Mutating a minibinder against Bacteroidales elongation factor G

The target was elongation factor G (EF-G) from Bacteroidales, possibly a single domain of it: MGATHLDVYVDKIKLNNQSGTVCALNCRYKDGVDGEQKRTGATDSFPVGQNKTLDLNSLPELNELYNKGREVYVTAHVDVKAGKDDYADIWAKYKPNSEKGAEFTISGVINFTDVGFNGLID

The starting binder was an 86-residue minibinder: SLSPEEVEEVLKGVARLIIFAGRRQKNKNDPQVQRGLAALEAFVENGGLTSDEAIRLFRETVDQLDDAAERARLQAAIDQLQAFLQ

Modelled complex:
């Protein structure tokens, strides 16, 4: 409900898995702050202690909107094997080749997870 | 209603979390901790425990960890798991 929209540009999203689940990382995106939320394709699955980075530059869904001059907001969406998906409520803006990332961590156990924002990374 | 395969994957996920936490403890080399971690690693690799057996192993291993805050956090996670599987 209280989603936060940062005025920063990113071209990648990183997820650290510190949960008791097997996860896959998607980009959750929207066209403007009030847009319909959608998801991209996911990374391969990974267990606790591992991390994955999703390169947004290669995602046609984001680039189509960006190339039309739209303001594209992005955050981490986490597919949780055998459980409820989860996602963060901290959004950054997509800009191709901006060379910054948004880093997140998923913690907890199945259906009781939390996806927290760690900050920006290079 | 999870399939038996999904239940096993959920149990193995929690086992991996406990292994991850246990390897970061100050007492990670304590023989009782090592035995618990080895049993969890065997479970992750081979399966072969019922839910009740797995949960018992989880709690016994967590009880051996040095960090009180981590013990409490992991026992609460195991409580959530147990309630979820009911």
């Amino acid at each position: 409900m209280g989603a936060t929209h940062l005025d920063v540009y990113v071209d990648k999203i990183k997820l650290n898995n510190q949960s008791g689940t097997v996860c896959a990382l998607n980009c959750r995106y929207k066209d403007g702050v009030d847009g319909e939320q959608k998801r991209t394709g996911a990374t391969d699955s990974f267990p606790v202690g591992q991390n994955k980075t999703l390169d947004l530059n290669s995602l046609p869904e984001l680039n189509e909107l960006y190339n039309k001059g739209r303001e594209v907001y992005v955050t981490a969406h986490v597919d949780v094997k055998a459980g409820k998906d989860d996602y963060a409520d901290i959004w950054a803006k997509y800009k191709p080749n901006s060379e910054k990332g948004a880093e997140f961590t998923i913690s907890g156990v199945i259906n009781f997870t939390d996806v927290g924002f760690n900050g920006l990374i290079d | 209603s999870l399939s038996p395969e999904e239940v096993e994957e959920v149990l193995k996920g929690v086992a991996r979390l406990i292994i991850f936490a246990g390897r970061r403890q100050k007492n990670k080399n304590d023989p009782q901790v090592q035995r618990g971690l080895a049993a969890l690693e065997a479970f992750v690799e081979n399966g072969g425990l019922t839910s009740d057996e797995a949960i018992r192993l989880f709690r016994e291993t967590v009880d051996q960890l040095d960090d009180a805050a981590e013990r409490a956090r992991l026992q609460a996670a195991i409580d959530q798991l147990q309630a979820f599987l009911q």

The site consisted mostly of loops. From binder helix 1, Val10 lay against target Ile110, Leu17 against Ser19 and Gly20, and Phe20 against Val48 and the strand residue Gly49. Binder Glu6 touched target Ala82, and binder Glu9 formed a salt bridge with target Lys81. From helix 4, Ala77, Gln80 and Phe84 met the target loop spanning Val109 to Phe112. All structures and outcomes here came from a prediction model rather than measurement, and real binding may differ.

Variant 1. Mutating binder Phe20 to Val reduced predicted binding. The ring had rested on target Val48 and Gly49, and without it the model could not place the binder reliably. Valine was probably too short to cover that patch.

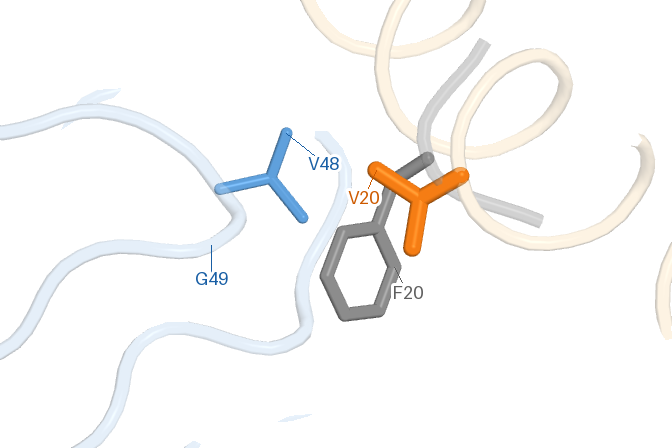
Binder Phe20 to Val near target Val48 and Gly49, with the old side chain gray, the new one orange and target residues blue. Throughout, dashed lines are the polar contacts of just the one model drawn; the discussion ignores those that don't recur across predictions.

Variant 2. Binder Glu6 to Val with Arg16 to Tyr was inferior by the score. Glu6 had contacted target Ala82, while Arg16 had only grazed Val22, Pro47 and Val48. No dependable complex emerged, and either mutation could have been responsible.

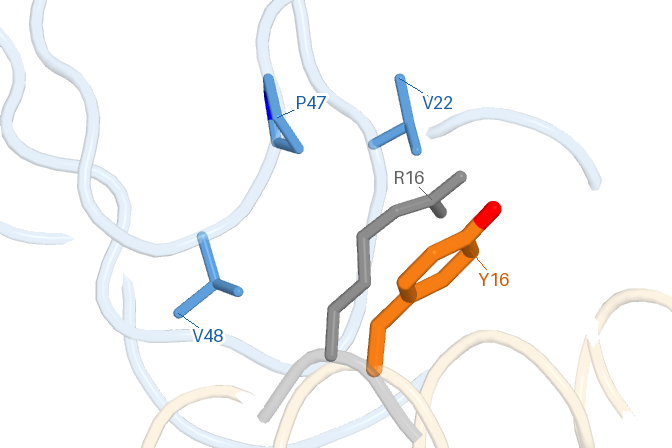
Binder Arg16 to Tyr beside target Val22, Pro47 and Val48.

Variant 3. Binder Leu17 to Arg was predicted to weaken binding. Leucine had fitted against target Ser19 and Gly20, whereas arginine left the binding mode uncertain. A long, charged side chain may have been hard to accommodate so near the target backbone.

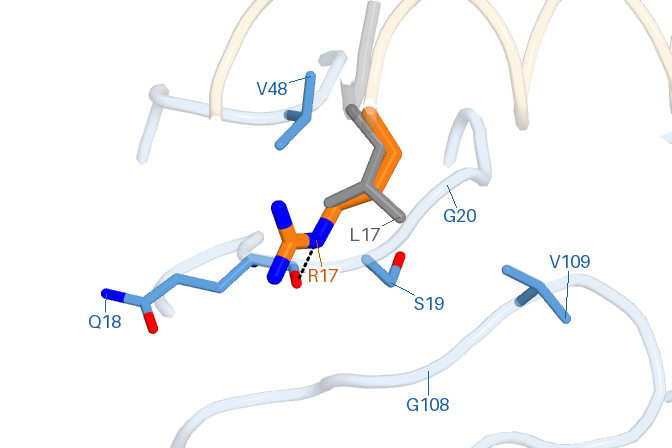
Binder Leu17 to Arg near target Ser19 and Gly20.

Variant 4. Predicted binding fell with binder Arg16 to Val, and the binder's placement became uncertain. Arginine's faint contacts with target Val22, Pro47 and Val48 hardly explained this. One possibility was that β-branched valine suited the helix less well.

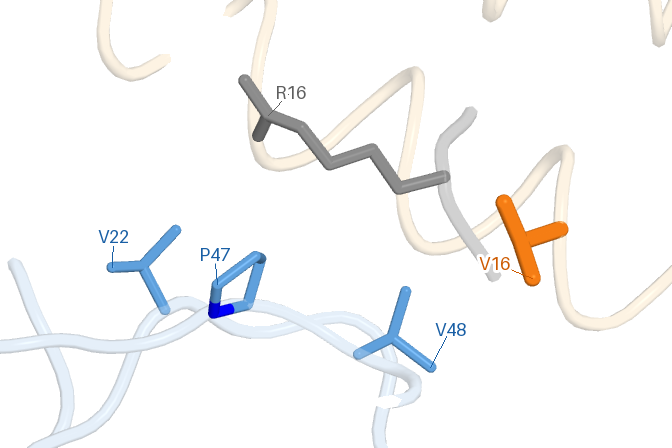
Binder Arg16 to Val beside target Val22, Pro47 and Val48.

Variant 5. Binder Phe20 to Tyr with Gln80 to Leu improved predicted binding, and this became the running best. Tyr20 kept the ring against target Val48 and Gly49. Leu80 retained glutamine's contact with target Phe112 and added Val109, from which binder Ala77 receded. Leucine plausibly suited these nonpolar neighbors, but neither mutation was tested alone.

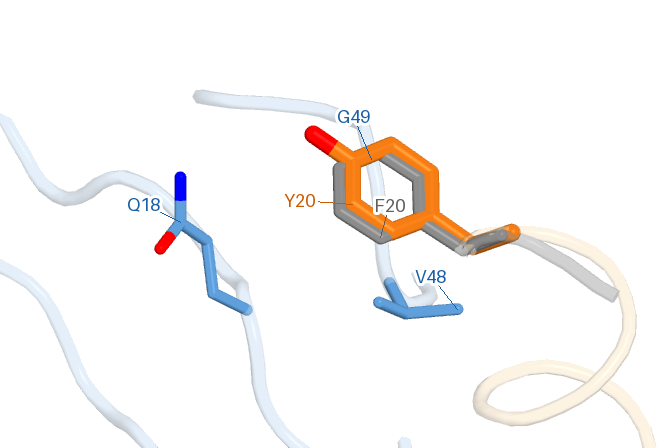
Binder Phe20 to Tyr near target Gln18, Val48 and Gly49.

Variant 6. Binder Leu17 to Ile was far inferior to the running best by the score. Leucine had sat against target Gly20, but its isomer gave no trustworthy complex. Since the two are similarly hydrophobic, the branch next to isoleucine's backbone was the likely problem.

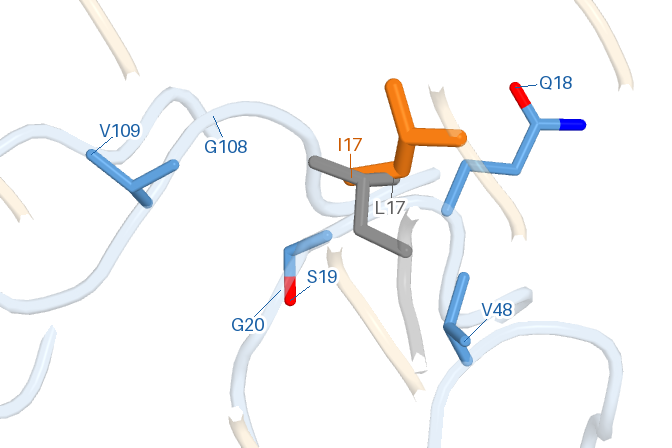
Binder Leu17 to Ile near target Ser19 and Gly20.

Variant 7. Combining binder Leu17 to Thr with Ala77 to Tyr sharply reduced predicted binding. Leu17 had contacted target Gly20 and Ala77 had brushed Val109, but now the model could not dock the binder with confidence. Threonine shares isoleucine's β-branch, making it a suspect, although Tyr77 could also have contributed.

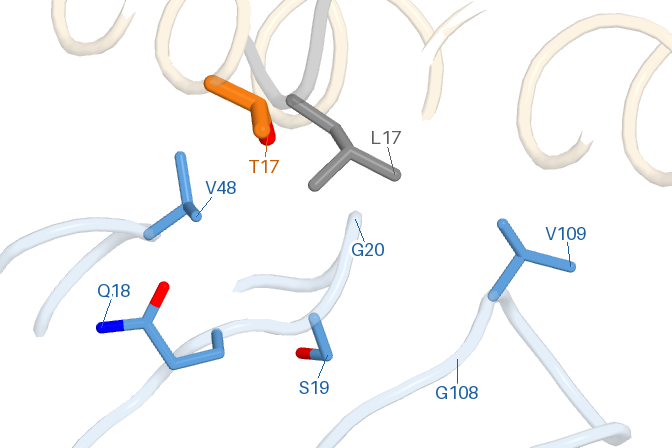
Binder Leu17 to Thr near target Ser19 and Gly20.

Variant 8. Binder Tyr20 to Phe with Leu80 to Phe was predicted to weaken binding greatly. Tyr20 had covered target Val48 and Gly49, and Leu80 had met Val109 and Phe112; the variant had no reliable placement. Losing the hydroxyl, crowding position 80, or both might have caused this.

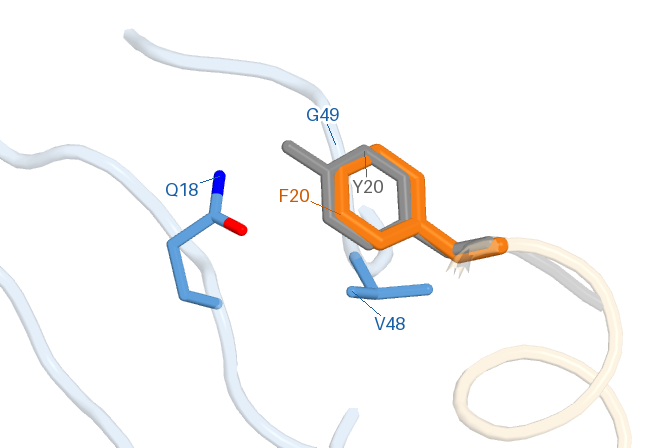
Binder Tyr20 to Phe near target Gln18, Val48 and Gly49.

Variant 9. With binder Glu9 to Trp, predicted binding was reduced. Both side chains lay against target Lys81, but binder Leu80 lost its contact with target Val109. The bulky ring gained no new partner and may have been a poorer neighbor for lysine than an acid.

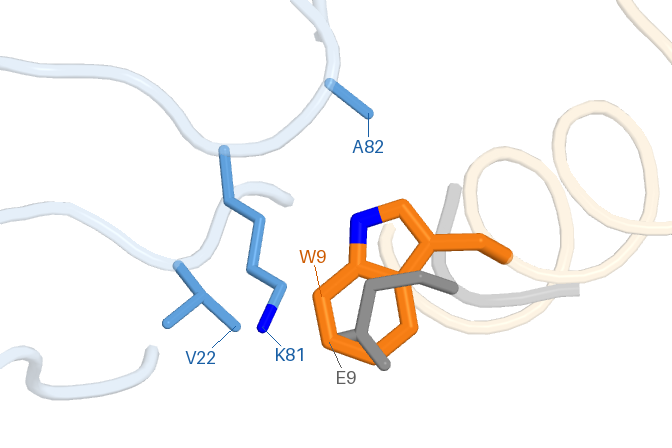
Binder Glu9 to Trp near target Val22, Lys81 and Ala82.

Variant 10. Binder Leu17 to Met proved inferior by the score. Methionine reached target Ser19 and Val109 as well as Gly20, which leucine had already touched. The contacts did not explain the decline, a reminder that touching more residues need not mean a better fit.

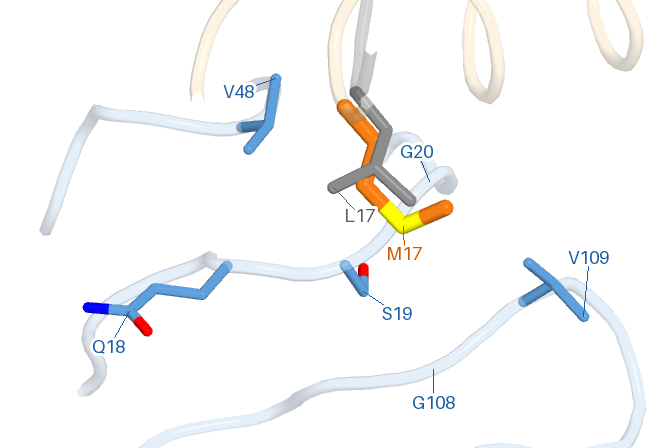
Binder Leu17 to Met near target Ser19, Gly20 and Val109.

Variant 11. Together, binder Glu6 to Gln and Tyr20 to Arg lowered predicted binding. The binder adopted a different pose, with Gln6 grazing target Gln18 and Gly49 instead of meeting Ala82. Arg20 formed a salt bridge with target Asp114, which apparently did not compensate for leaving the original arrangement, where tyrosine had covered Val48 and Gly49.

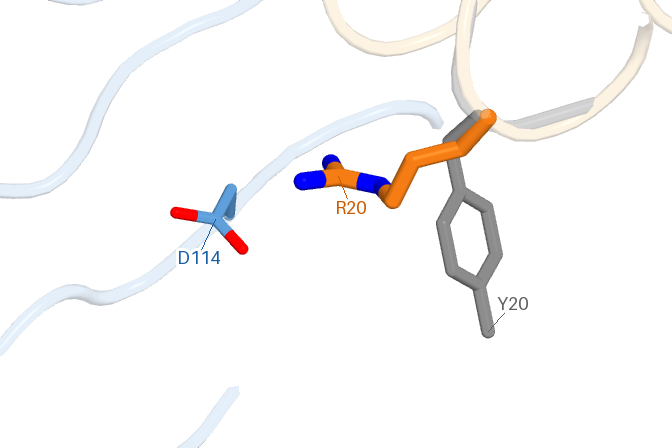
Binder Tyr20 to Arg with target Asp114, the old binder overlaid on the new pose.

Variant 12. Binder Ala77 to Trp was superior by the score and joined Tyr20 and Leu80 in the running best. Alanine had scarcely reached target Val109, whereas tryptophan spread across Ser107, Gly108 and Val109. Its broad ring probably covered backbone left accessible by the glycine, outweighing the loss of binder Leu80's contact with Val109.

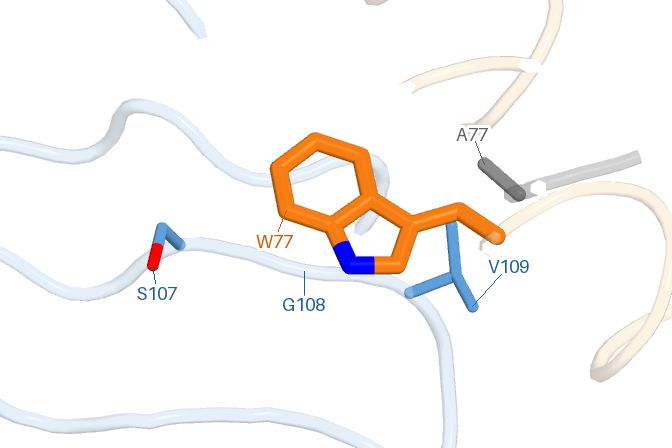
Binder Ala77 to Trp near target Ser107, Gly108 and Val109.

Variant 13. Binder Gly13 to Asn greatly improved predicted binding and was carried into the running best. Glycine had made only marginal contact with target Gly20, while asparagine nestled against Thr21. A small polar side chain plausibly filled a gap beside this polar residue, and replacing glycine may also have steadied helix 1.

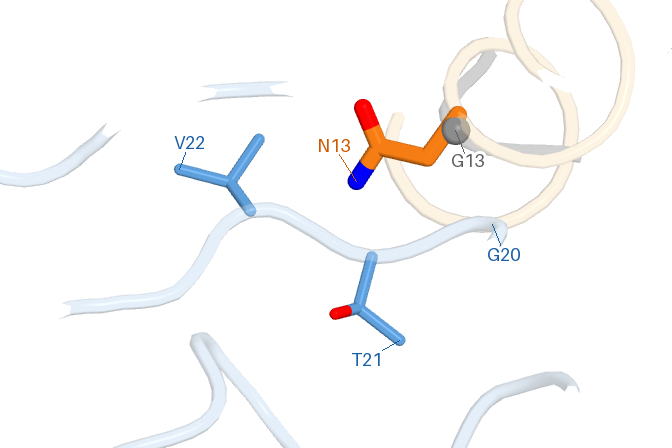
Binder Gly13 to Asn near target Gly20, Thr21 and Val22.

Variant 14. Shortening binder Leu2 to Ala was predicted to weaken binding. This loop residue had lightly touched target Ala82, and alanine kept no consistent contact. So faint an interaction did not readily account for the result.

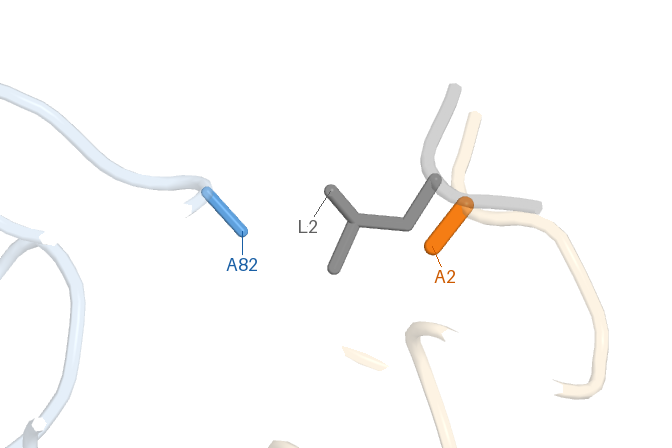
Binder Leu2 to Ala near target Ala82.

Variant 15. Binder Leu17 to Met, now alongside Trp77 and Asn13, left predicted binding essentially unchanged, and the running best kept leucine. Both residues contacted target Ser19 and Gly20. Comparison with variant 10 suggested that tolerance for methionine depended on the surrounding interface.

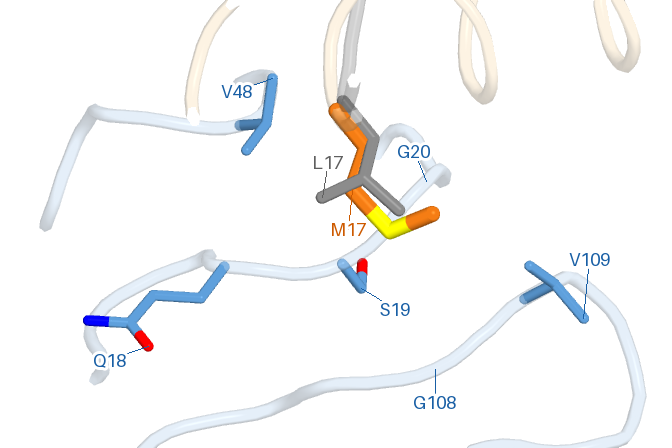
Binder Leu17 to Met near target Ser19 and Gly20.

Variant 16. Predicted binding was about the same after binder Gln82 to Asp, so the mutation was not kept. Neither side chain made lasting contact with the target, which probably explained why the added charge mattered little.

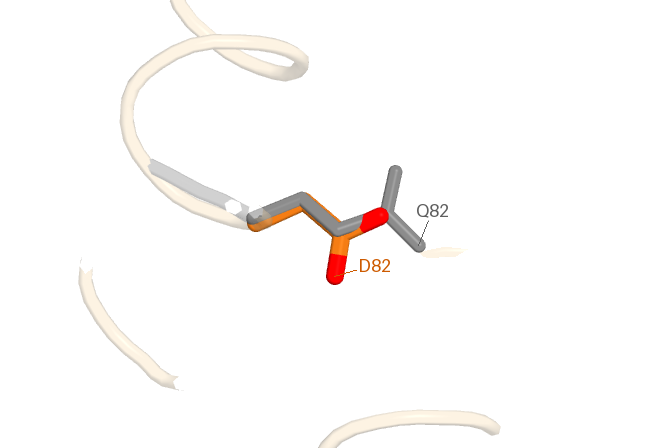
Binder Gln82 to Asp, with no target residue close enough to be drawn.

Variant 17. Binder Leu17 to Tyr was far inferior by the score. Tyrosine kept target Ser19 but exchanged Gly20 for Gln18 and Val48. Binder Asn13 gained contact with target Val22, and binder Tyr20 touched and hydrogen-bonded to target Gln18. Despite these additions, the ring probably could not occupy leucine's snug place against Gly20.

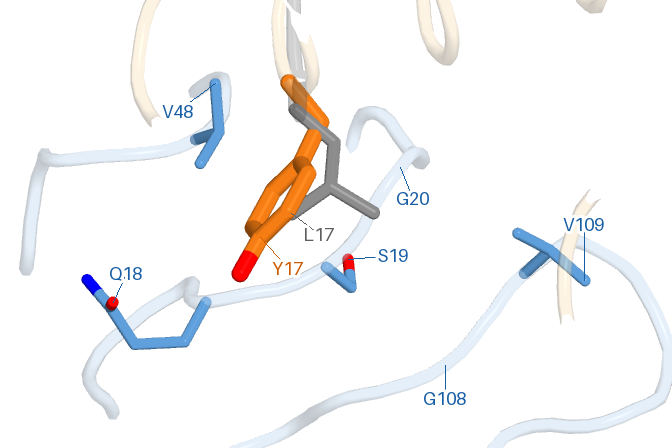
Binder Leu17 to Tyr near target Gln18, Ser19, Gly20 and Val48.

The best design overall was variant 13, which carried Gly13 to Asn, Phe20 to Tyr, Ala77 to Trp and Gln80 to Leu. It was far superior to the start by the score, with a confidently modelled interface. Its sequence was: SLSPEEVEEVLKNVARLIIYAGRRQKNKNDPQVQRGLAALEAFVENGGLTSDEAIRLFRETVDQLDDAAERARLQAWIDLLQAFLQ

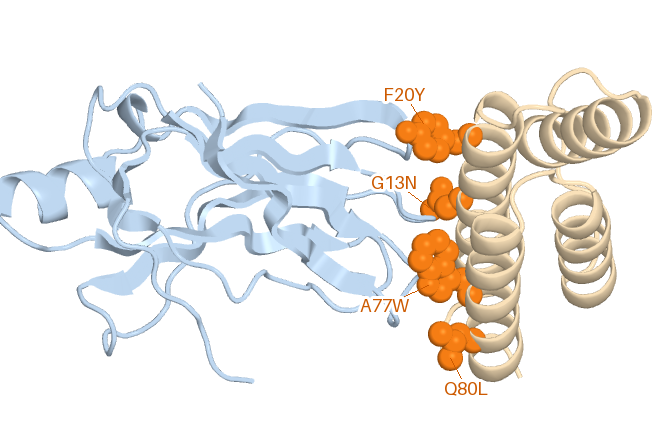
The final complex, with the target pale blue, the binder pale orange and side chains that differ from the start as orange spheres.

On binder helix 1, the predictions favored small, polar Asn13 against target Thr21, Leu17 against Ser19 and Gly20, and an aromatic ring at position 20 over Val48 and Gly49. On helix 4, they favored the broad ring of Trp77 across target Ser107 to Val109. Binder Tyr20 and nonpolar Leu80, which met target Phe112, were supported as a pair. Binder Val10 on target Ile110 and binder Phe84 on Ile110, Asn111 and Phe112 completed the interface, though neither was varied.

The predictions disfavored β-branched, charged or aromatic replacements for binder Leu17, where methionine at best matched leucine. They also argued against valine at binder positions 16 and 20, tryptophan at 9 and alanine at 2. Overall, they favored side chains shaped to lie closely over the target's glycine-containing patches, with hydrophobic cover for its Val109 to Phe112 loop.